# Designing a minibinder against OmpA

Our target was the major outer membrane protein OmpA from Bacteroidales, or possibly one domain of it: MVVEQPKPAPVVEQPQPKKEVVVEPMKQNIFFAINSAKIQDDQQSKIASLVDYMEKHPAAKVSVTGYADVDTGNPRINSKLSEKRANNVAEALKAKGIAADRIKVDYKGDTVQPYNTPKENRVSICIAE

The starting design was a 63-residue minibinder: NQEDQPFTEEAIRNMQEMMRILQRTIQQQAQRGDDPEEFRENQQDLQELQRMFRRRMLRRMAQ

The predicted pose of the binder on its target:
Amino acid sequence: MVVEQPKPAPVVEQPQPKKEVVVEPMKQNIFFAINSAKIQDDQQSKIASLVDYMEKHPAAKVSVTGYADVDTGNPRINSKLSEKRANNVAEALKAKGIAADRIKVDYKGDTVQPYNTPKENRVSICIAE
Amino acid sequence: NQEDQPFTEEAIRNMQEMMRILQRTIQQQAQRGDDPEEFRENQQDLQELQRMFRRRMLRRMAQ
Repeated sequence: MVVEQPKPAPVVEQPQPKKEVVVEPMKQNIFFAINSAKIQDDQQSKIASLVDYMEKHPAAKVSVTGYADVDTGNPRINSKLSEKRANNVAEALKAKGIAADRIKVDYKGDTVQPYNTPKENRVSICIAE
Repeated sequence: NQEDQPFTEEAIRNMQEMMRILQRTIQQQAQRGDDPEEFRENQQDLQELQRMFRRRMLRRMAQ
């Protein structure tokens, strides 16, 4: 008669997940042509990068802030233009599956110039974190 | 106020391009006949840009 004694299994503690790594925010500048809110083809990879970041970090939210350069247009045109630029980026993100409650939209018209050149200020600035 | 900003050669070129693009947009809207509110707004915007451009050019010349 063989008594089978269970060998104590070595409890190999599963590797603990590494302590939460600080995730760097992702910033993308979506640039626009004069008097346009169309997301040009050469800017689409930036949208894809934001989507990838948001999918890899389910708790992340993205802020999208639209701008217009102060050197062209007028305050009324530039307010509307900056709003369209922000909304078009938000719509592109939603179209790629990002939930609307993860997207915060704002726009500044030409009242804030984040960069030093008019070309750079034709922008939607996106910060995901 | 945008009119208080320097009216550089770059700003002049950019504003001229914006007016040209807007003029083309208005012409296309007139041919289609769609969206009459946006058409009126674009016409108002073009008129304001033209007035602003003229004022800024006069101010620059009076330096």

All the structures and binding effects you will meet here were computed, and none was measured.

Let's begin with the site. On the target, loops supplied I34, N35 and the stretch from V70 to N74, while a helix presented R76, I77 and K80. The binder's first helix lay against those loops, its second reached the target's helix, and its N-terminal loop touched target V70 and D110. Each trial made replacements in the best binder so far, which I'll call the parent.

## Trial 1: E10->M and D45->V

Binder E10 had no consistent partner, while D45 formed a salt bridge with target R76 and rested against I77. The pair was predicted to be deleterious, and the variant could not be placed reliably. Removing an acid beside an arginine is a plausible cause, though we cannot separate the two replacements.

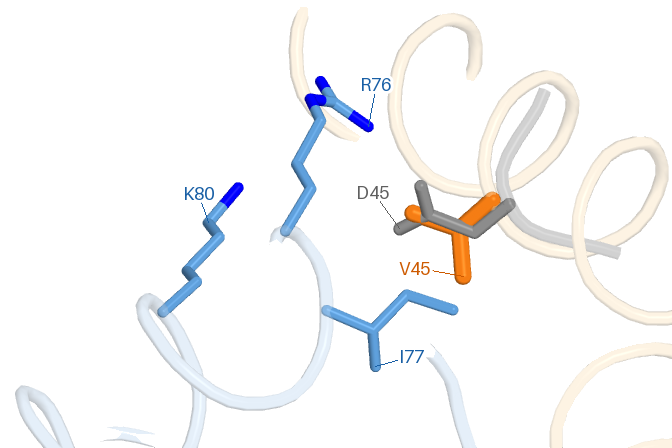
D45->V near target R76, I77 and K80, with the old side chain gray, the new one orange and target residues blue. Here and below, any dashes link polar atoms that lie close in one sampled model; some don't hold up in repeat predictions, and the text doesn't count them.

## Trial 2: R51->G

R51, in the binder's second helix, made no lasting contact with the target. Replacing it brought a large predicted gain, and this variant became the parent. Glycine found no partner either, and binder E10 now sat near the like-charged target D71, so the contacts do not explain the improvement.

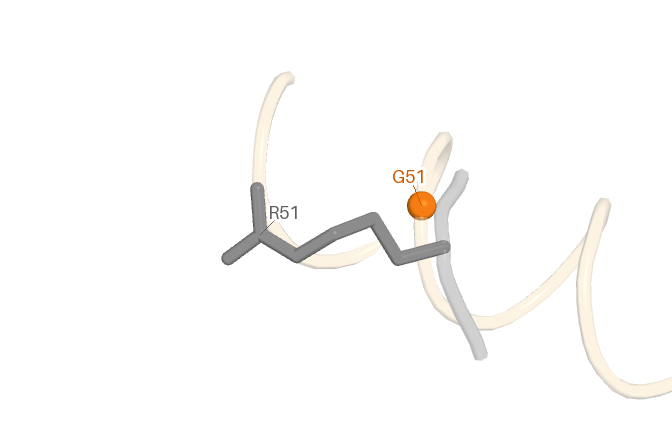
R51->G, with no target residue near enough to be drawn.

## Trial 3: E17->M and E48->D

In this parent, E17 leaned on target I34, and E48 made a hydrogen bond to target N74 and a salt bridge to R76. The result was a predicted loss. Methionine still touched I34 and aspartate kept the salt bridge, but the N74 bond disappeared, as did packing by binder A11 and I21. Perhaps the shorter acid could not reach both partners.

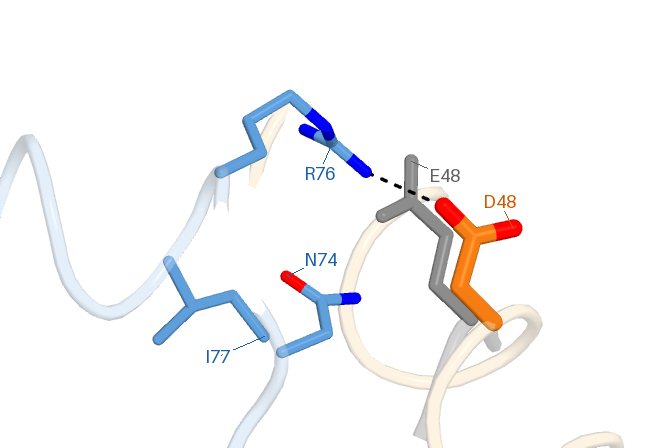
E48->D beside target N74, R76 and I77.

## Trial 4: M15->Y

M15, on the binder's first helix, lay against target T72. Tyrosine was predicted to be strongly deleterious. Notice that it kept that contact and even added a hydrogen bond to the backbone of target G73. Binder Q2, however, lost its own bond to G73, and I21 left target I34. The ring may have disturbed its neighbours more than new bonds could repay.

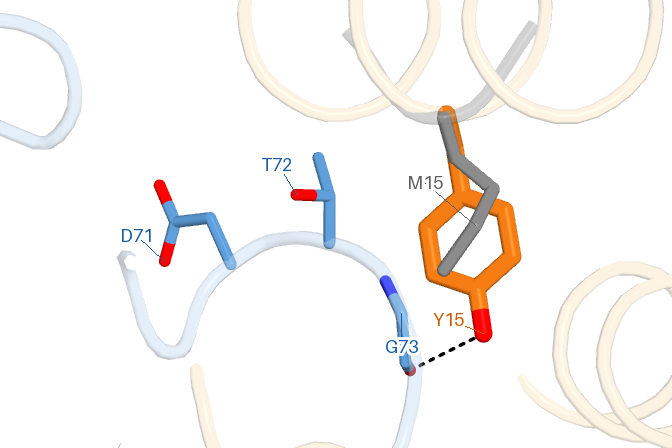
M15->Y beside target D71, T72 and G73.

## Trial 5: A11->Q and E48->T

Binder A11 sat against target D71, and E48 linked target N74 and R76. Together, the replacements gave a large predicted loss, with no dependable bound arrangement. Threonine lacks glutamate's charge and reach, and glutamine may have crowded the alanine's spot; either could have been responsible.

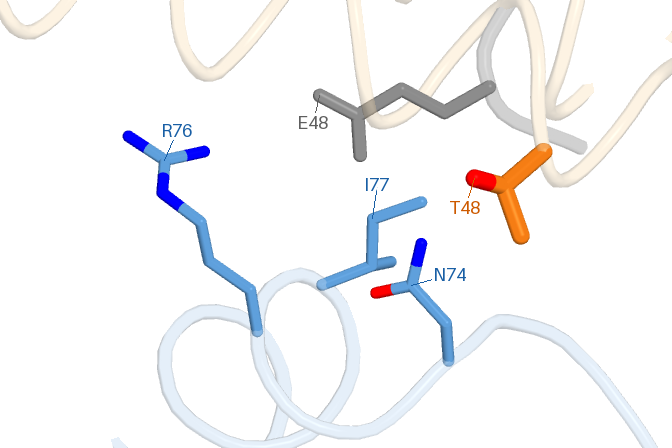
E48->T near target N74, R76 and I77.

## Trial 6: A11->F and Q44->N

Here A11, the binder's small contact with target D71, changed alongside Q44, which only grazed target R76. The combination was predicted to be highly deleterious, and its position on the target was uncertain. I would suspect limited room at position 11, although neither larger residue was tried alone.

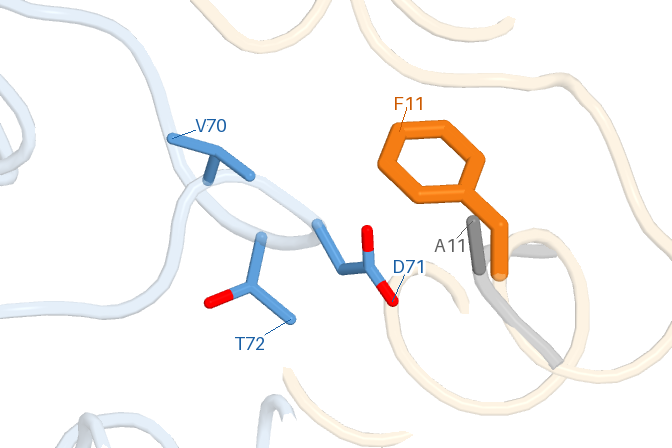
A11->F laid onto the parent's pose, with target V70, D71 and T72.

## Trial 7: E17->D

Binder E17 rested on target I34, and this replacement kept its charge while removing one methylene group. A large predicted loss followed, leaving no trustworthy pose. Glutamate's extra carbon probably mattered for covering the isoleucine, and aspartate is also less comfortable in a helix.

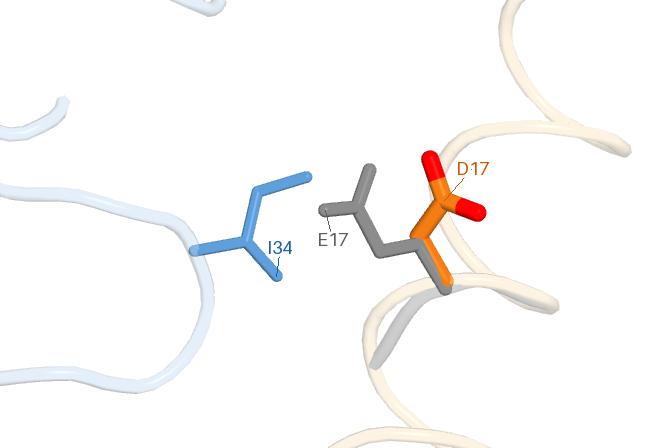
E17->D laid onto the parent's pose, next to target I34.

## Trial 8: E10->W

Binder E10 touched target P118 and lay near D71, acid beside acid. Tryptophan was predicted to be strongly deleterious, and no convincing complex emerged. Any relief from charge repulsion may have been outweighed by the difficulty of fitting such a large ring.

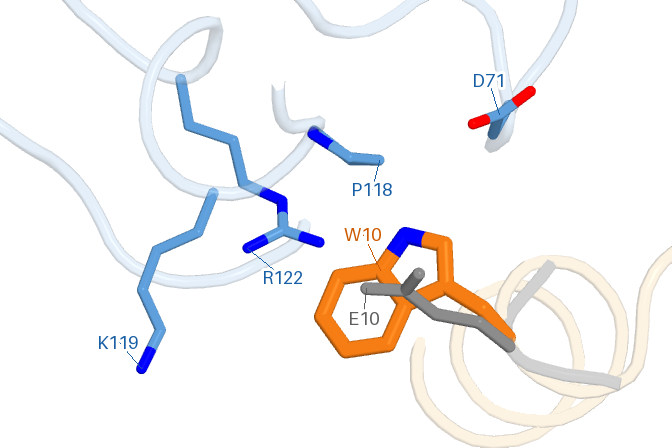
E10->W among target D71, P118, K119 and R122.

## Trial 9: M18->V and L22->F

Binder M18 spanned two target loops, touching I34, N35, T72 and G73, while L22 just brushed N35. The predicted loss was large. Valine retained three of those partners but missed G73, and phenylalanine reached target I77. Binder M15 also lost target T72, and E10 lost P118. A short, branched residue may have bridged the loops poorly, or the new ring may have shifted the helix.

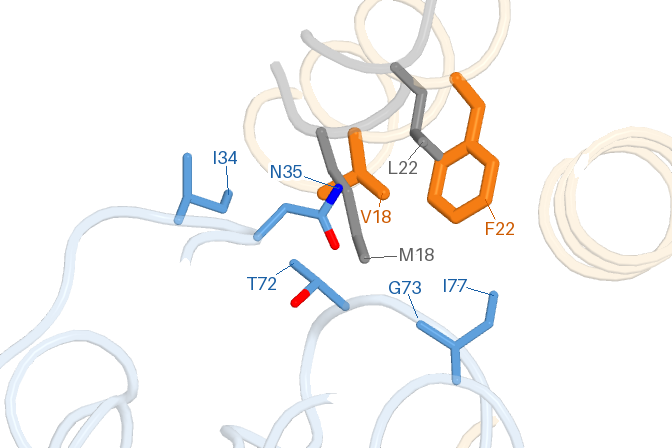
M18->V and L22->F with target I34, N35, T72, G73 and I77.

## Trial 10: I21->T and R56->K

On the binder's first helix, I21 pressed against target I34; on its second, R56 scarcely reached target D71. This pair was predicted to be very deleterious. With no reliable placement to inspect, weaker packing against I34 is only a guess, and the lysine could have contributed.

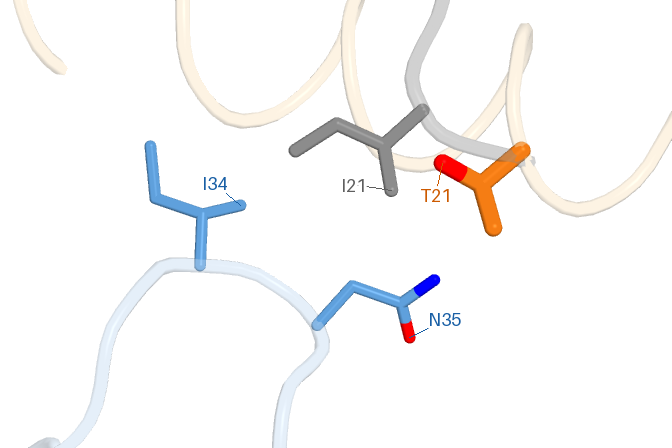
I21->T beside target I34 and N35.

## Trial 11: I21->S and N42->T

Binder I21, still against target I34, was now replaced along with N42, a second-helix residue without a regular partner. The variant was predicted to be strongly beneficial and became the parent.

Serine touched target N35 and hydrogen-bonded to it, while T42 stayed unengaged. Binder L49 also picked up target N74, although Q2 and A11 each lost a contact. A small hydroxyl group seems well suited to that asparagine. Threonine has a hydroxyl too, so its branching may have mattered, but the two trials had different accompanying replacements.

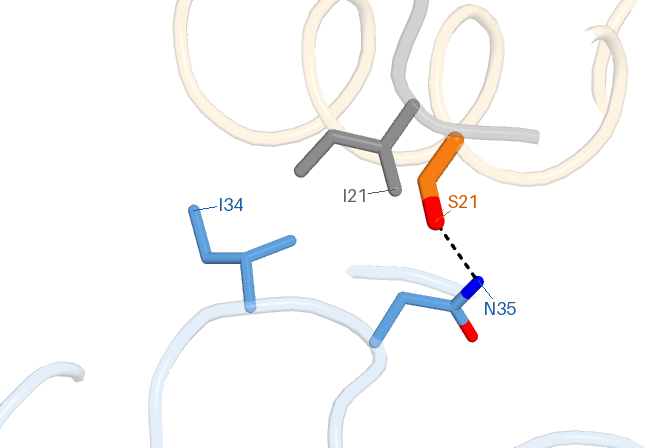
I21->S beside target I34 and N35.

## Trial 12: E17->D and R56->K

In the new parent, E17 still covered target I34, and R56 remained at the fringe of target D71. We saw a large predicted loss and no well-defined complex. Since E17->D had done the same alone in an earlier parent, it was probably sufficient here.

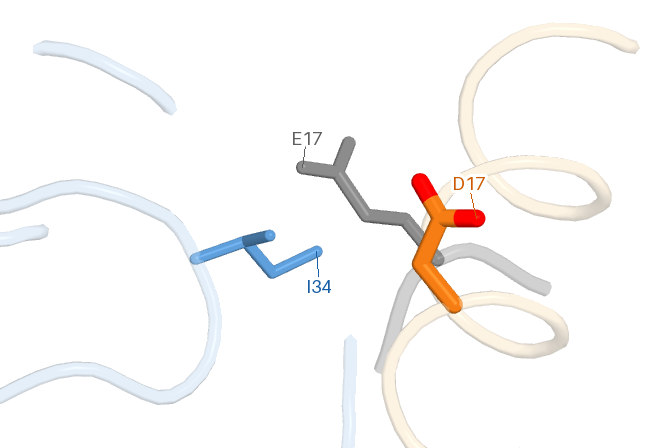
E17->D next to target I34.

## Trial 13: Q5->L and M18->Q

Q5, in the binder's N-terminal loop, had no settled contact, whereas M18 touched target I34, N35, T72 and G73. These replacements were predicted to be beneficial, and both were carried forward.

Leucine settled against target V70. Glutamine kept the packing with I34, N35 and T72 and formed hydrogen bonds to N35 and the G73 backbone. Binder Q2 and A11 regained their contacts, while M15 left target T72 and L49 left N74. Glutamine plausibly offered methionine's reach with a tip better matched to polar loops, though the new hydrophobic contact may share the credit.

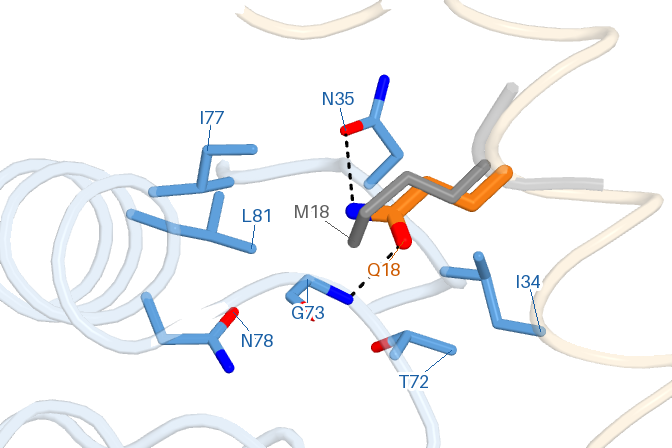
M18->Q among target I34, N35, T72, G73 and nearby residues.

## Trial 14: E10->Q and N14->I

Binder E10 lay close to the negative charge of target D71, while N14 hydrogen-bonded to that aspartate and touched target I34. The outcome was a large predicted loss, without a credible pose. Isoleucine's side chain cannot make that bond, which may have outweighed any benefit from neutralizing E10.

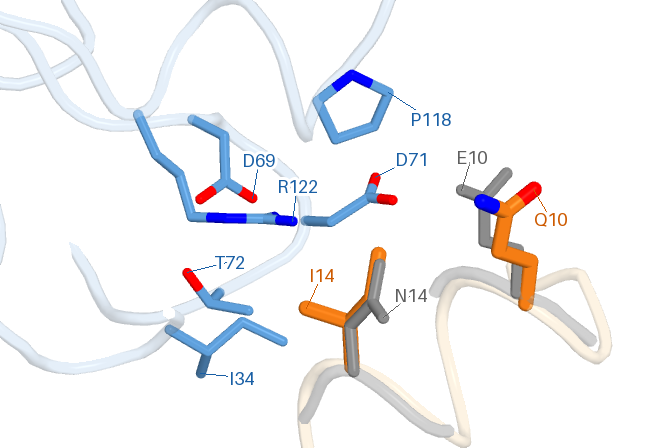
N14->I and E10->Q laid onto the parent's pose, with target residues including I34, D71 and P118.

## Trial 15: E17->Q and S21->D

Both binder positions faced one target loop, E17 against I34 and S21 bonded to N35. Changing them was predicted to be strongly deleterious. Neither new residue held a contact, binder N14 lost its bond to target D71, and L22 came away from N35. This suggests that the first helix loosened over several turns.

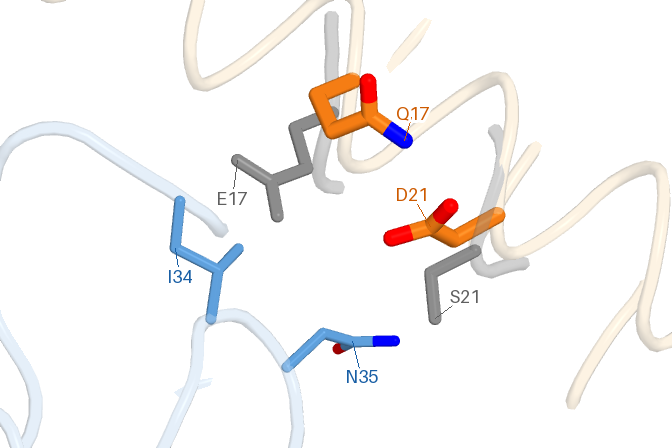
S21->D and E17->Q near target I34 and N35.

## Trial 16: Q2->E and D45->Y

Binder Q2 hydrogen-bonded to the target backbone at V70, T72 and G73. D45 formed salt bridges with target R76 and K80 and touched I77. The pair produced a large predicted loss, and the binding arrangement was unresolved. Either replacement could explain it: glutamate lacks glutamine's hydrogen-bond donor, and tyrosine lacks aspartate's charge.

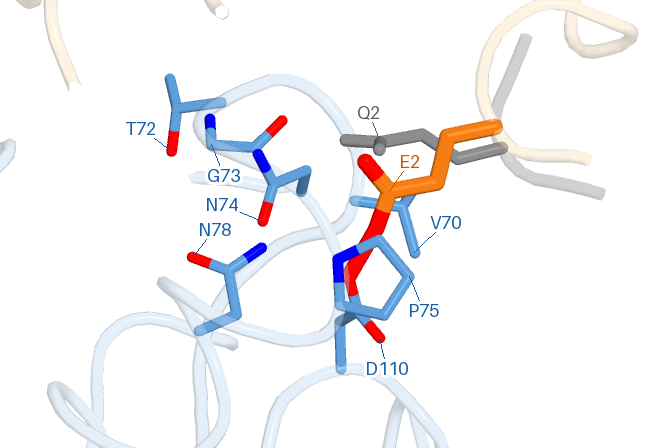
Q2->E with target residues including V70, T72, G73 and D110.

## Trial 17: S21->Q and L22->G

Binder S21 and L22 both touched target N35, with the serine supplying a hydrogen bond. The replacements were predicted to be highly deleterious. Glutamine bonded to the backbone of target I34 instead, glycine made no stable contact, and binder E41 stopped packing against target K80. Giving up both N35 contacts was probably costly, and glycine may also have weakened the helix here.

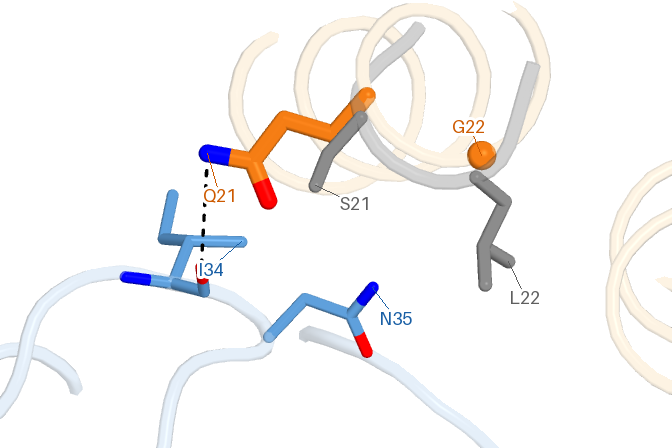
S21->Q and L22->G beside target I34 and N35.

## What this target wants from a binder

The best design came from trial 13. It carried Q5->L, M18->Q, I21->S, N42->T and R51->G, with a confidently modelled interface and a large predicted gain over the start.

Here is its sequence: NQEDLPFTEEAIRNMQEQMRSLQRTIQQQAQRGDDPEEFRETQQDLQELQGMFRRRMLRRMAQ

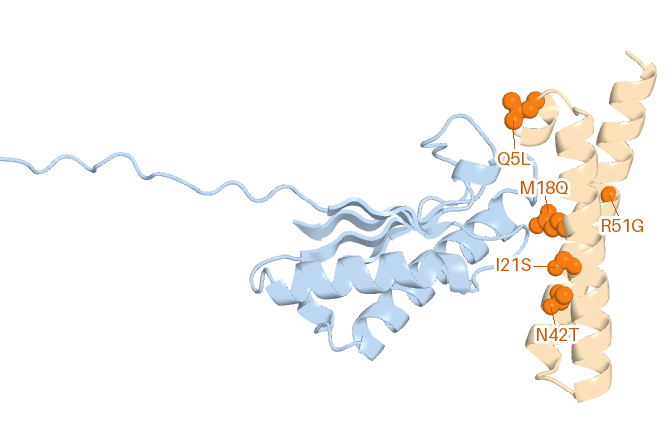
The whole final complex, with the target pale blue, the binder pale orange and side chains that differ from the start as orange spheres.

So what should you take away? Along the binder's first helix, the predictions favored polar side chains of suitable length: N14 bonding to target D71, Q18 joining target N35 and G73, and S21 meeting N35, with binder L22 alongside. Glutamate at position 17 covered target I34. In the binder's N-terminal loop, they favored an amide at position 2 for the target backbone and a hydrophobic residue at 5 for V70. On the second helix, the acids E41, D45 and E48 matched target R76 and K80, while L49 covered target G73 and I77.

The predictions argued against shortening binder E17, putting large rings at positions 10 or 15, and probably enlarging A11 or removing the acids at 45 and 48. Many of these preferences came from paired replacements, so hold them loosely, and remember that one large predicted gain, R51->G, arose at a position with no lasting contact at all.